# A helical minibinder against a putative acetyltransferase

A lone phenylalanine is the only aromatic residue at the site examined here, a stretch of strands and loops rich in aspartate and glutamate. The target is a putative acetyltransferase from Lactobacillaceae, and the binder is a 72-residue miniprotein. All structures and binding outcomes below are computed predictions, not laboratory measurements.

Target sequence: MWHIKSFNELTNQEIWAIYRARAAVFVVDQQSLYQDVDEVDLEALHVFYEEDGELLAYGRVFVKEGDILSFGRVLTVPAARGRGLGKELIQQMMTVMAERFDQKDIEIEAQQHVIELYKRFGFTEVGDIFMDAGVPHILMVTQNEAATK

Starting design: QRRNLAGLSARAMLVFSELRALRLPPERREEMIRRIRALFREFAGRHGGNWKAVLRDPEHAERLREIYREYQ

Predicted starting complex, target first:
Amino acid sequence: MWHIKSFNELTNQEIWAIYRARAAVFVVDQQSLYQDVDEVDLEALHVFYEEDGELLAYGRVFVKEGDILSFGRVLTVPAARGRGLGKELIQQMMTVMAERFDQKDIEIEAQQHVIELYKRFGFTEVGDIFMDAGVPHILMVTQNEAATK
Amino acid sequence: QRRNLAGLSARAMLVFSELRALRLPPERREEMIRRIRALFREFAGRHGGNWKAVLRDPEHAERLREIYREYQ
Repeated sequence: MWHIKSFNELTNQEIWAIYRARAAVFVVDQQSLYQDVDEVDLEALHVFYEEDGELLAYGRVFVKEGDILSFGRVLTVPAARGRGLGKELIQQMMTVMAERFDQKDIEIEAQQHVIELYKRFGFTEVGDIFMDAGVPHILMVTQNEAATK
Repeated sequence: QRRNLAGLSARAMLVFSELRALRLPPERREEMIRRIRALFREFAGRHGGNWKAVLRDPEHAERLREIYREYQ
């Protein structure tokens, strides 16, 4: 089932599962040395799919400089492949941003291989491809359309 | 609501400049996007491809503010 939780709403087991999955994907699998666990985790909404106590998909939604919405740490575990959970995760985060946030602008750091998926959600590339810890990325932007105030 | 652009990083200015361009008529939009991307490549060259340095560079931010103001 899908969960949407602030840091303080996360259980100890959920925090453990999130950081274990992020370390496996972003540090071990990508062989990248960087500070994965950061202060954004304390302020973010954590969006994740859990099935039988197993974390299968995860992302975090947060506000950055300039009153701009973002999300990141997007992952699906190998066991979730072929189930469409990656697309569902993006939809869940877009819905959360539309329903719970007043910010009008969304900006993300997209890995190059998922650019076309994000374009289907209305994102447009900004700038050019860049390497972050050996992984090609691009900035992408869109507007938070359901935020009406 | 008018945004206060003074002091914003190059990253924030890049986002706002691209979003401004998307609201322009096609000819003006293409012109502004070409300038934004040329500027990004210029600073990418200065920083040897270090994208964090490109996005933090205060001169890059100021140059983006100048472009943004031309298309208001």

Each step mutates the running best, initially the starting design, for which no reliable placement on the target is found.

## Helix 1 and the preceding loop

Step 1 introduces L14M in helix 1, and binding is expected to increase greatly over the starting design. The binder now takes a defined position, with its Met14 against target Val126. A flexible, nonpolar side chain may adapt well to that valine. The mutation is carried forward.

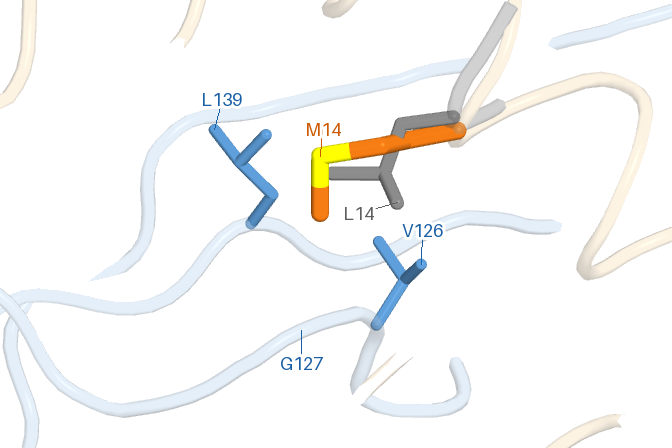
L14M beside target Val126, Gly127 and Leu139, with the old side chain in gray, the new one in orange and target residues in blue. Each close-up shows one of several predicted models, with close polar atoms joined by dashes; the description keeps to bonds found in a majority of the models.

Step 2 combines L8R, E18H and L22R, and the model suggests that they enhance recognition of the target. Like the glutamate it replaces, binder His18 lies against target Val126 and Val141, but it adds a hydrogen bond to Thr124. Binder Leu22 rests on target Thr124, whereas its replacement, Arg22, hydrogen bonds to the backbone of target Gly122 and Val141. In the binder's loop, Arg8 gives up the leucine's contact with target Glu65 and only grazes Gly66.

New hydrogen bonds and a more positive charge plausibly suit this acidic surface, although no single mutation can be credited. All three are kept.

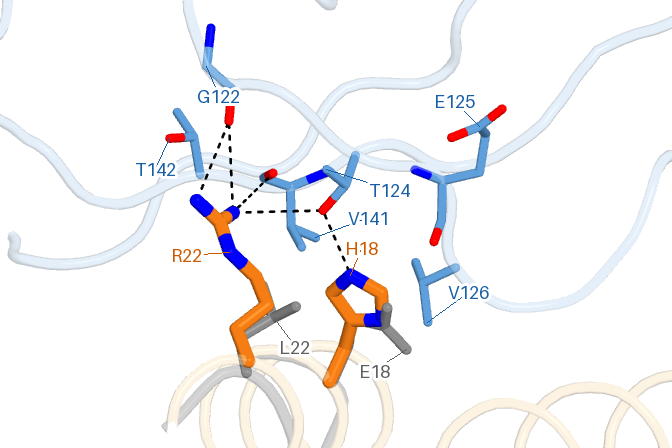
E18H and L22R with target Gly122, Thr124, Glu125, Val126, Val141 and Thr142.

## Helix 2 and the target's Asp128 loop

Step 3 examines R41F, and the predicted result is a large loss relative to the running best. Binder Arg41 leans on target Asp128 and forms a salt bridge with it. Phenylalanine cannot pair with a carboxylate, which may be why the variant has no dependable placement.

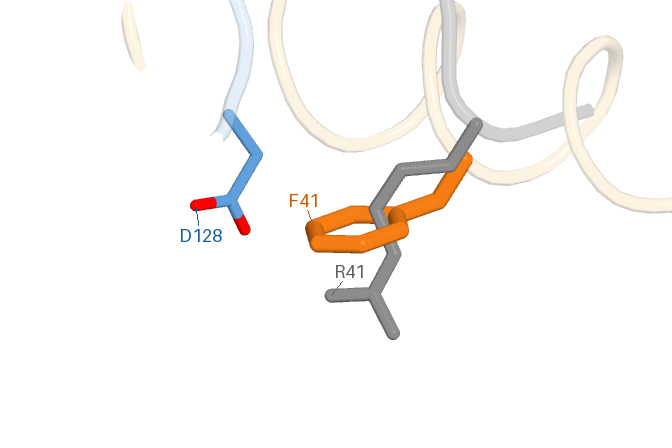
R41F beside target Asp128.

With I36P in step 4, binding is expected to fall sharply. Binder Ile36 only brushes target Val126, yet the modelled complex becomes uncertain. Proline lacks the backbone amide hydrogen that a helix needs, so distortion of helix 2 is a likelier cause than the lost contact.

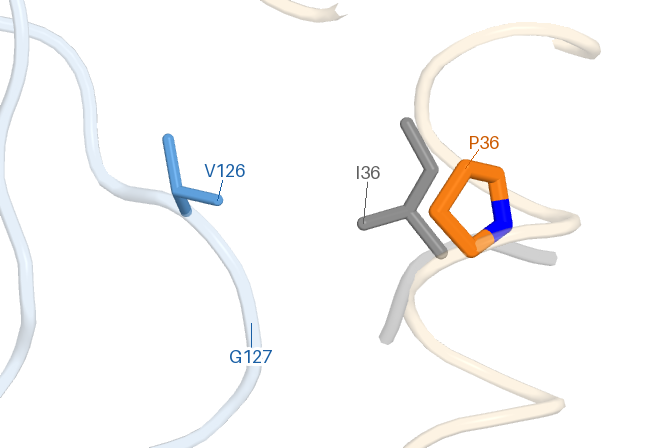
I36P near target Val126 and Gly127.

## The N-terminal loop and both facing helices

In step 5, the model suggests that R3S strongly hinders recognition. Binder Arg3, in the N-terminal loop, forms a salt bridge with target Asp105, and the variant cannot be placed with confidence. Serine is short and neutral, so the outcome suggests that this charge pair matters despite lying near the chain end.

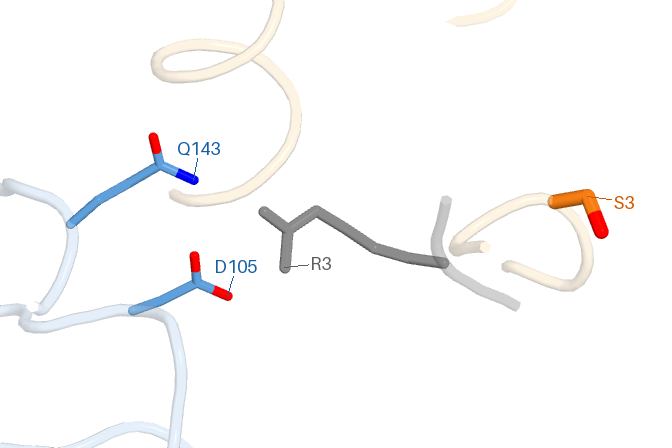
R3S laid onto the earlier design's pose, with target Asp105 and Gln143.

Step 6 examines R3A, R11W and R37K together, and predicted binding falls far below the running best. Beforehand, binder Arg3 pairs with target Asp105, binder Arg11 with target Glu107 and Glu109, and binder Arg37 with target Asp128. Afterwards, no clear binding mode remains. Lysine keeps its position positive while alanine and tryptophan remove charge, but their separate effects are unknown.

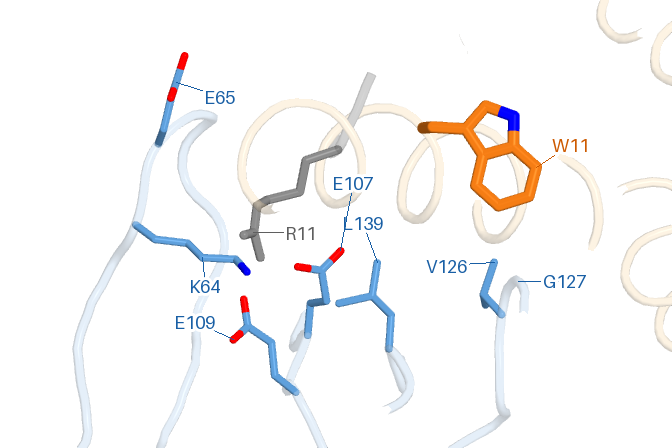
R11W among target Lys64, Glu65, Glu107, Glu109, Val126, Gly127 and Leu139.

Once R3L, R8F and R37H are made in step 7, binding is expected to decrease steeply. The mutations remove the binder arginines that pair with target Asp105 and Asp128, along with the one that skims Gly66, and the binder's position becomes unresolved. Losing so much positive charge opposite an acidic site is a plausible shared cause.

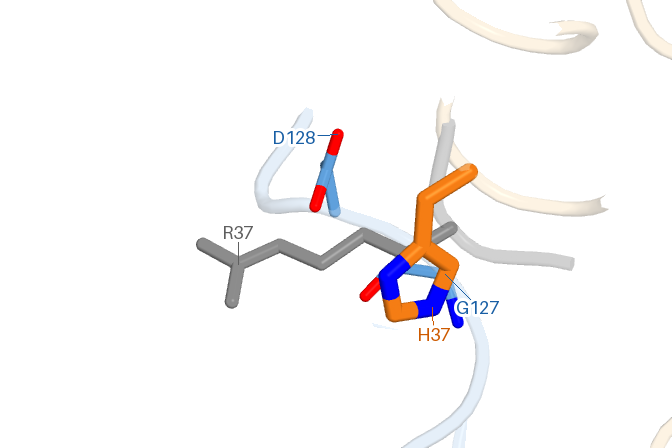
R37H beside target Gly127 and Asp128.

Step 8 brings M14I, F40Q and R41F, which are modelled as severely impairing recognition. In the running best, binder Met14 contacts target Val126 and Leu139, binder Phe40 covers target Gly127, Asp128 and Phe130, and binder Arg41 pairs with that aspartate. The variant has no trustworthy placement. R41F alone causes a large predicted loss in step 3, so this result says little about the other two mutations.

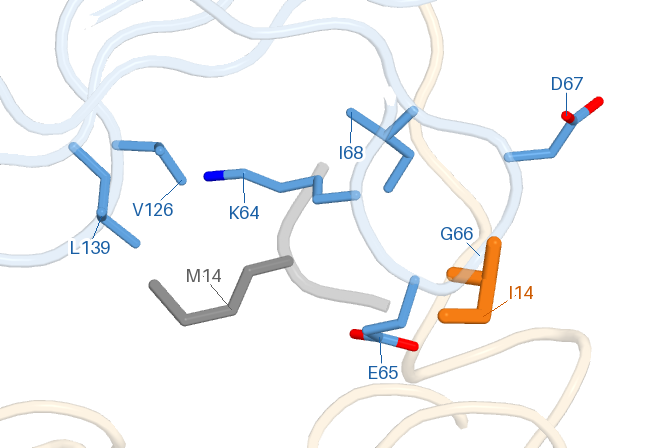
M14I laid onto the earlier design's pose, with target Lys64 through Ile68, Val126 and Leu139.

For A12V in step 9, the computed result is a large loss of binding. Binder Ala12, in helix 1, makes only glancing contact with target Glu65 and Ile68, and the valine variant finds no settled position. Valine is bulkier and less suited to a helix, either of which could matter, but the contacts do not explain so large an effect.

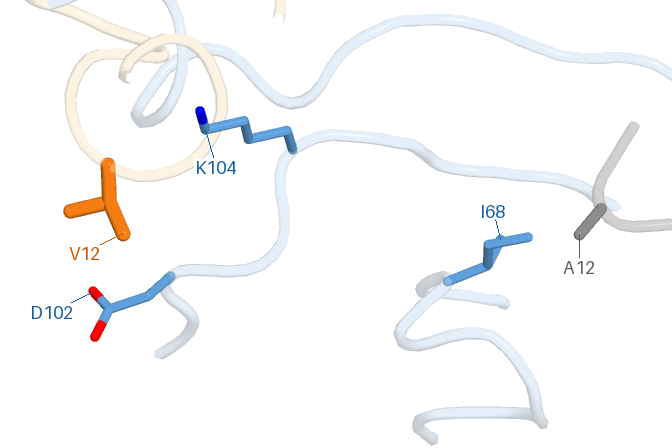
A12V laid onto the earlier design's pose, with target Ile68, Asp102 and Lys104.

## Helix 4

With H60F in step 10, binding is expected to stay about level with the running best. Neither side chain makes lasting contact with the target, which fits that outcome. Elsewhere, binder Arg8 gains a salt bridge to target Asp67, while binder Arg37 loses its bridge to target Asp128, and binder Met14 and Phe40 part from target Leu139 and Phe130, respectively. The step 2 design remains the running best.

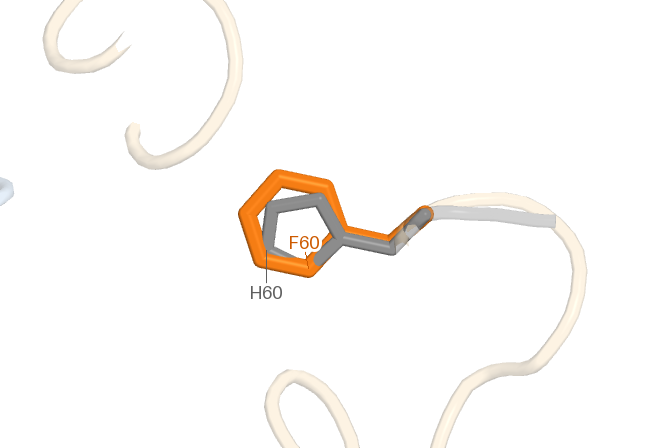
H60F, with no target residue close enough to be drawn.

## Helix 1 opposite target Val126

In step 11, the model suggests that M14Q greatly weakens recognition. Binder Met14 sits against target Val126 and Leu139, and with glutamine the complex is no longer well defined. Glutamine has a similar reach, but its polar amide is probably a poor partner for these hydrocarbon side chains.

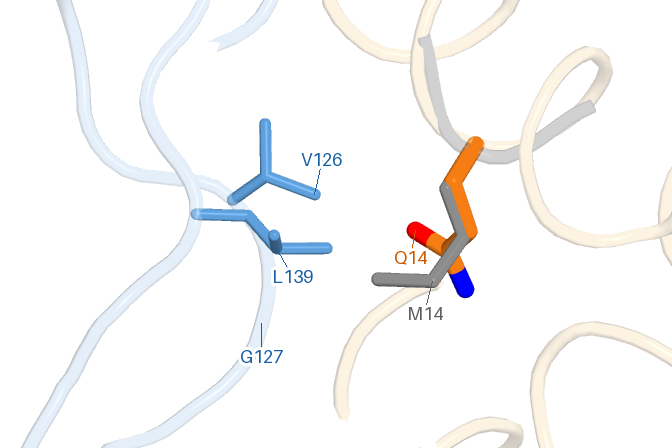
M14Q with target Val126, Gly127 and Leu139.

Step 12 examines M14V, and the prediction is a large loss relative to the running best. Binder Val14 still meets target Val126 but not Leu139. Binder His18 also loses its hydrogen bond to target Thr124, and helix 2 loses some packing against target Gly127 and Asp128. A side chain that branches next to the backbone may seat helix 1 less well.

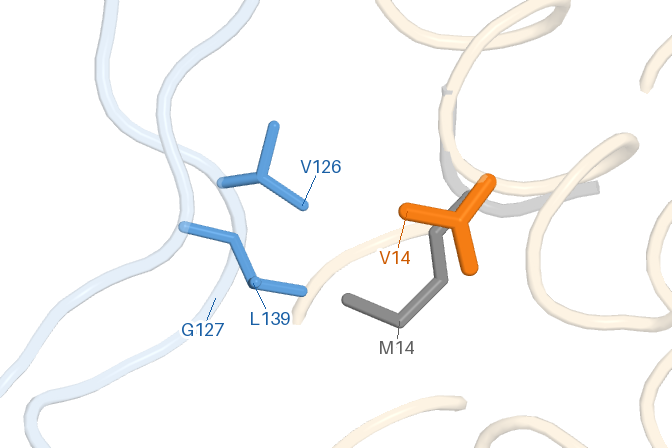
M14V with target Val126, Gly127 and Leu139.

Once M14L restores the original leucine in step 13, binding is expected to rise greatly over the running best. Binder Leu14 contacts target Val126 without reaching Leu139, so loss of that contact cannot by itself explain the valine result. Binder Arg8 gains salt bridges to target Glu65 and Asp67, while binder Phe40 leaves target Phe130.

This reverses the preference seen in step 1, suggesting that the better residue here depends on the mutations added in step 2. The contacts do not fully explain the reversal. Leucine is carried forward.

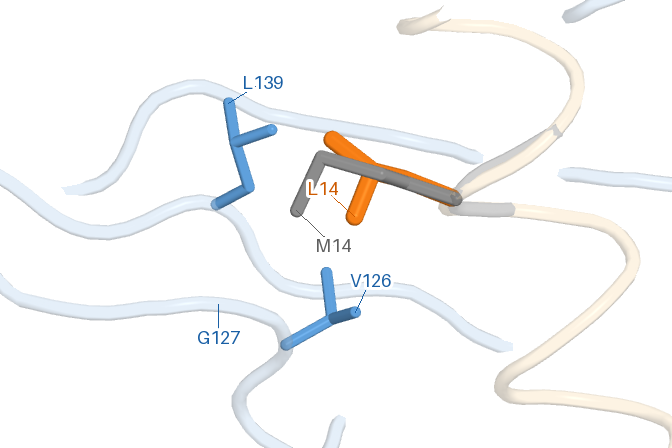
M14L with target Val126, Gly127 and Leu139.

## Aromatic, charged and aliphatic contacts across the binding face

Step 14 combines L8-position mutation R8L with F40N and W51F, and the model suggests that they greatly hinder recognition. Binder Leu8 touches target Glu65 but cannot form the arginine's salt bridges. Binder Asn40 hardly reaches target Gly127, where phenylalanine lies across both Gly127 and Asp128. In helix 3, binder Trp51 rests on target Glu109, Phe130 and Asp132 and hydrogen bonds to that aspartate. Its replacement has no side-chain donor and instead meets target Gly127 and Asp128 as the binder shifts. The loss cannot be assigned to any one mutation.

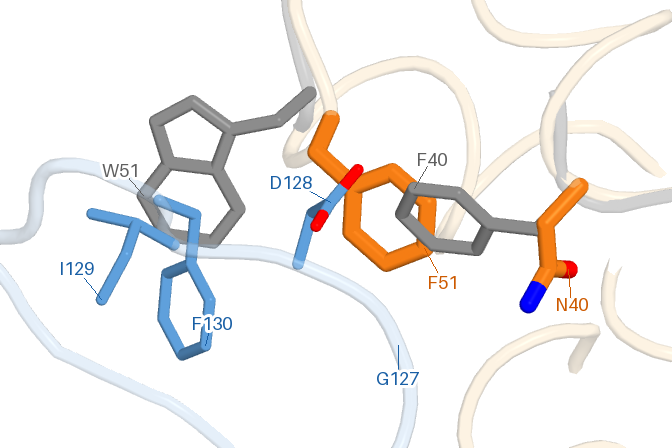
W51F and F40N, with the old binder laid onto the new pose, near target Gly127, Asp128, Ile129 and Phe130.

For H18L in step 15, the computed result is a large drop in binding. Binder His18 hydrogen bonds to target Thr124 and the backbone of Glu125 while lying against Val126 and Val141. Leucine could supply nonpolar contact but not those bonds, which may be why the variant lacks a credible placement.

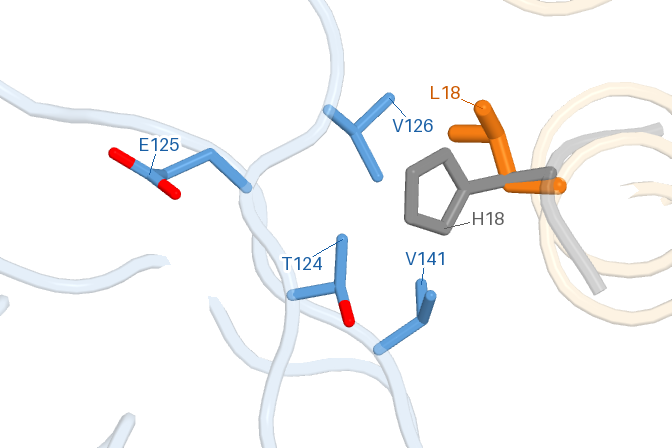
H18L with target Thr124, Glu125, Val126 and Val141.

With R11E, F16W and F40L in step 16, binding is expected to decrease sharply, and no reliable complex emerges. Binder Arg11 pairs with target Glu107 and Glu109 despite the nearby positive Lys64, so a glutamate there would probably be repelled by those acids. Binder Phe16 only skims target Asp67 and Asp105, while F40L removes the ring from target Gly127 and Asp128. The charge reversal is a plausible contributor, but it is not tested alone.

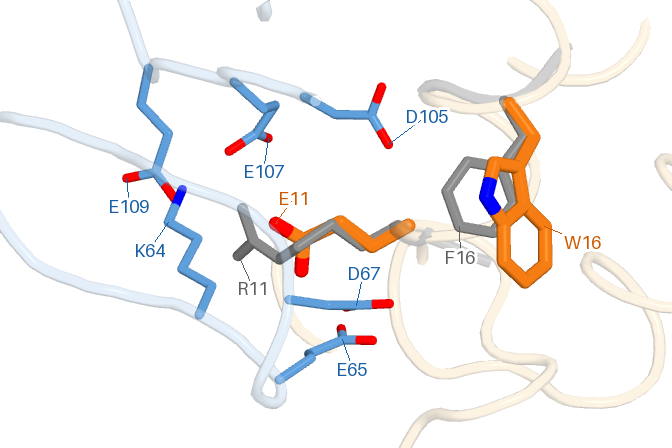
R11E and F16W laid onto the earlier design's pose, with target Lys64, Glu65, Asp67, Asp105, Glu107 and Glu109.

In step 17, the model suggests that H18Y hinders recognition, though less severely than H18L. Binder Tyr18 keeps contact with target Val126 but loses Val141 and the histidine's hydrogen bonds. Target Glu65 also switches its salt bridge from binder Arg8 to binder Arg11. Both substitutions are consistent with a need for a compact polar ring at position 18.

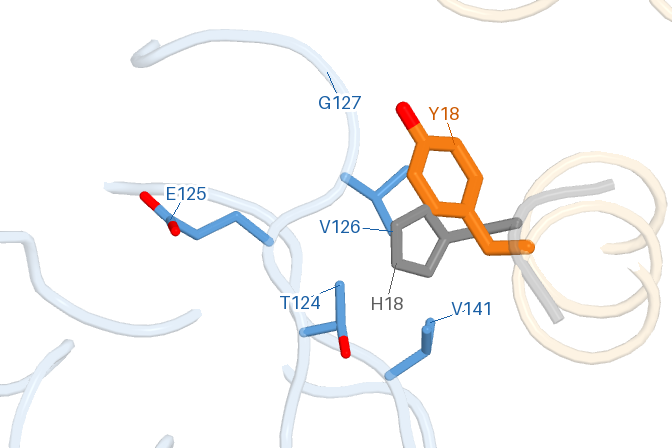
H18Y with target Thr124, Glu125, Val126, Gly127 and Val141.

Step 18 examines R37W, and predicted binding falls far short of the running best. Binder Arg37 lies along target Gly127 and Asp128, now without a salt bridge, and the tryptophan variant cannot be positioned with any certainty. The rigid indole may fit this loop poorly, and the lost positive charge may also count.

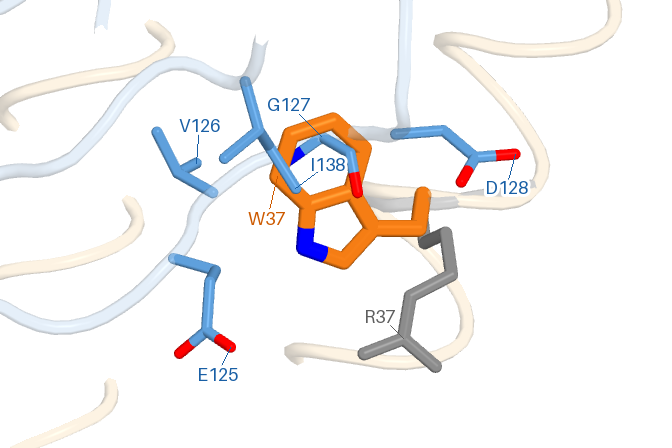
R37W laid onto the earlier design's pose, with target Glu125 through Asp128 and Ile138.

Once L14I is made in step 19, binding is expected to decrease greatly. Binder Leu14 rests on target Val126, whereas its isomer leaves the binding mode undefined. Isoleucine, like valine, branches at the beta carbon, which suggests that shape matters here as well as hydrophobicity.

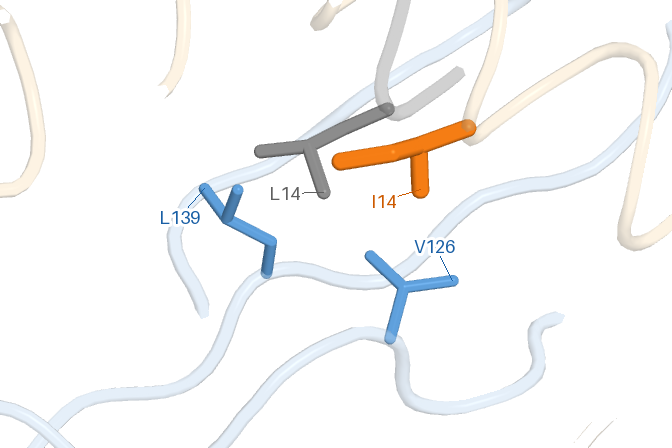
L14I with target Val126 and Leu139.

## The interface as a whole

The overall best is the step 13 design, which has a confidently modelled interface and is predicted to bind far better than the start. It carries L8R, E18H and L22R, with position 14 back at leucine.

Final design: QRRNLAGRSARAMLVFSHLRARRLPPERREEMIRRIRALFREFAGRHGGNWKAVLRDPEHAERLREIYREYQ

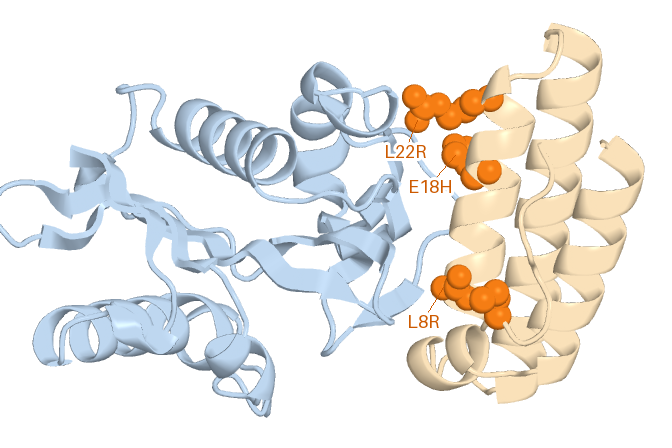
The final complex, with the target in pale blue, the binder in pale orange and side chains that differ from the start as orange spheres.

The predictions favor a binder that meets the target's acids with arginine. Binder Arg3 pairs with target Asp105, Arg8 with target Glu65 and Asp67, Arg11 with target Glu107 and Glu109, and Arg41 with target Asp128, beside which binder Arg37 also lies. Single mutations support positions 3, 37 and 41, while positions 8 and 11 are tested only in combinations.

Along helix 1, they favor a nonpolar residue without beta branching at position 14, opposite target Val126, with leucine preferred in the final context. Histidine suits position 18, where it combines packing with hydrogen bonding, and binder Arg22 adds bonds to the target backbone. Binder Val15 and Leu19 cover target Val141, binder Phe40 lies on the target's Gly127 loop, and binder Trp51 meets target Phe130, although no step isolates these contacts or those of position 22.

The predictions argue against stripping positive charge from the binding face, placing glutamine, valine or isoleucine at position 14, and exchanging binder His18 for leucine or tyrosine. They also disfavor valine at position 12 and proline at position 36, even though both helical positions make little contact with the target.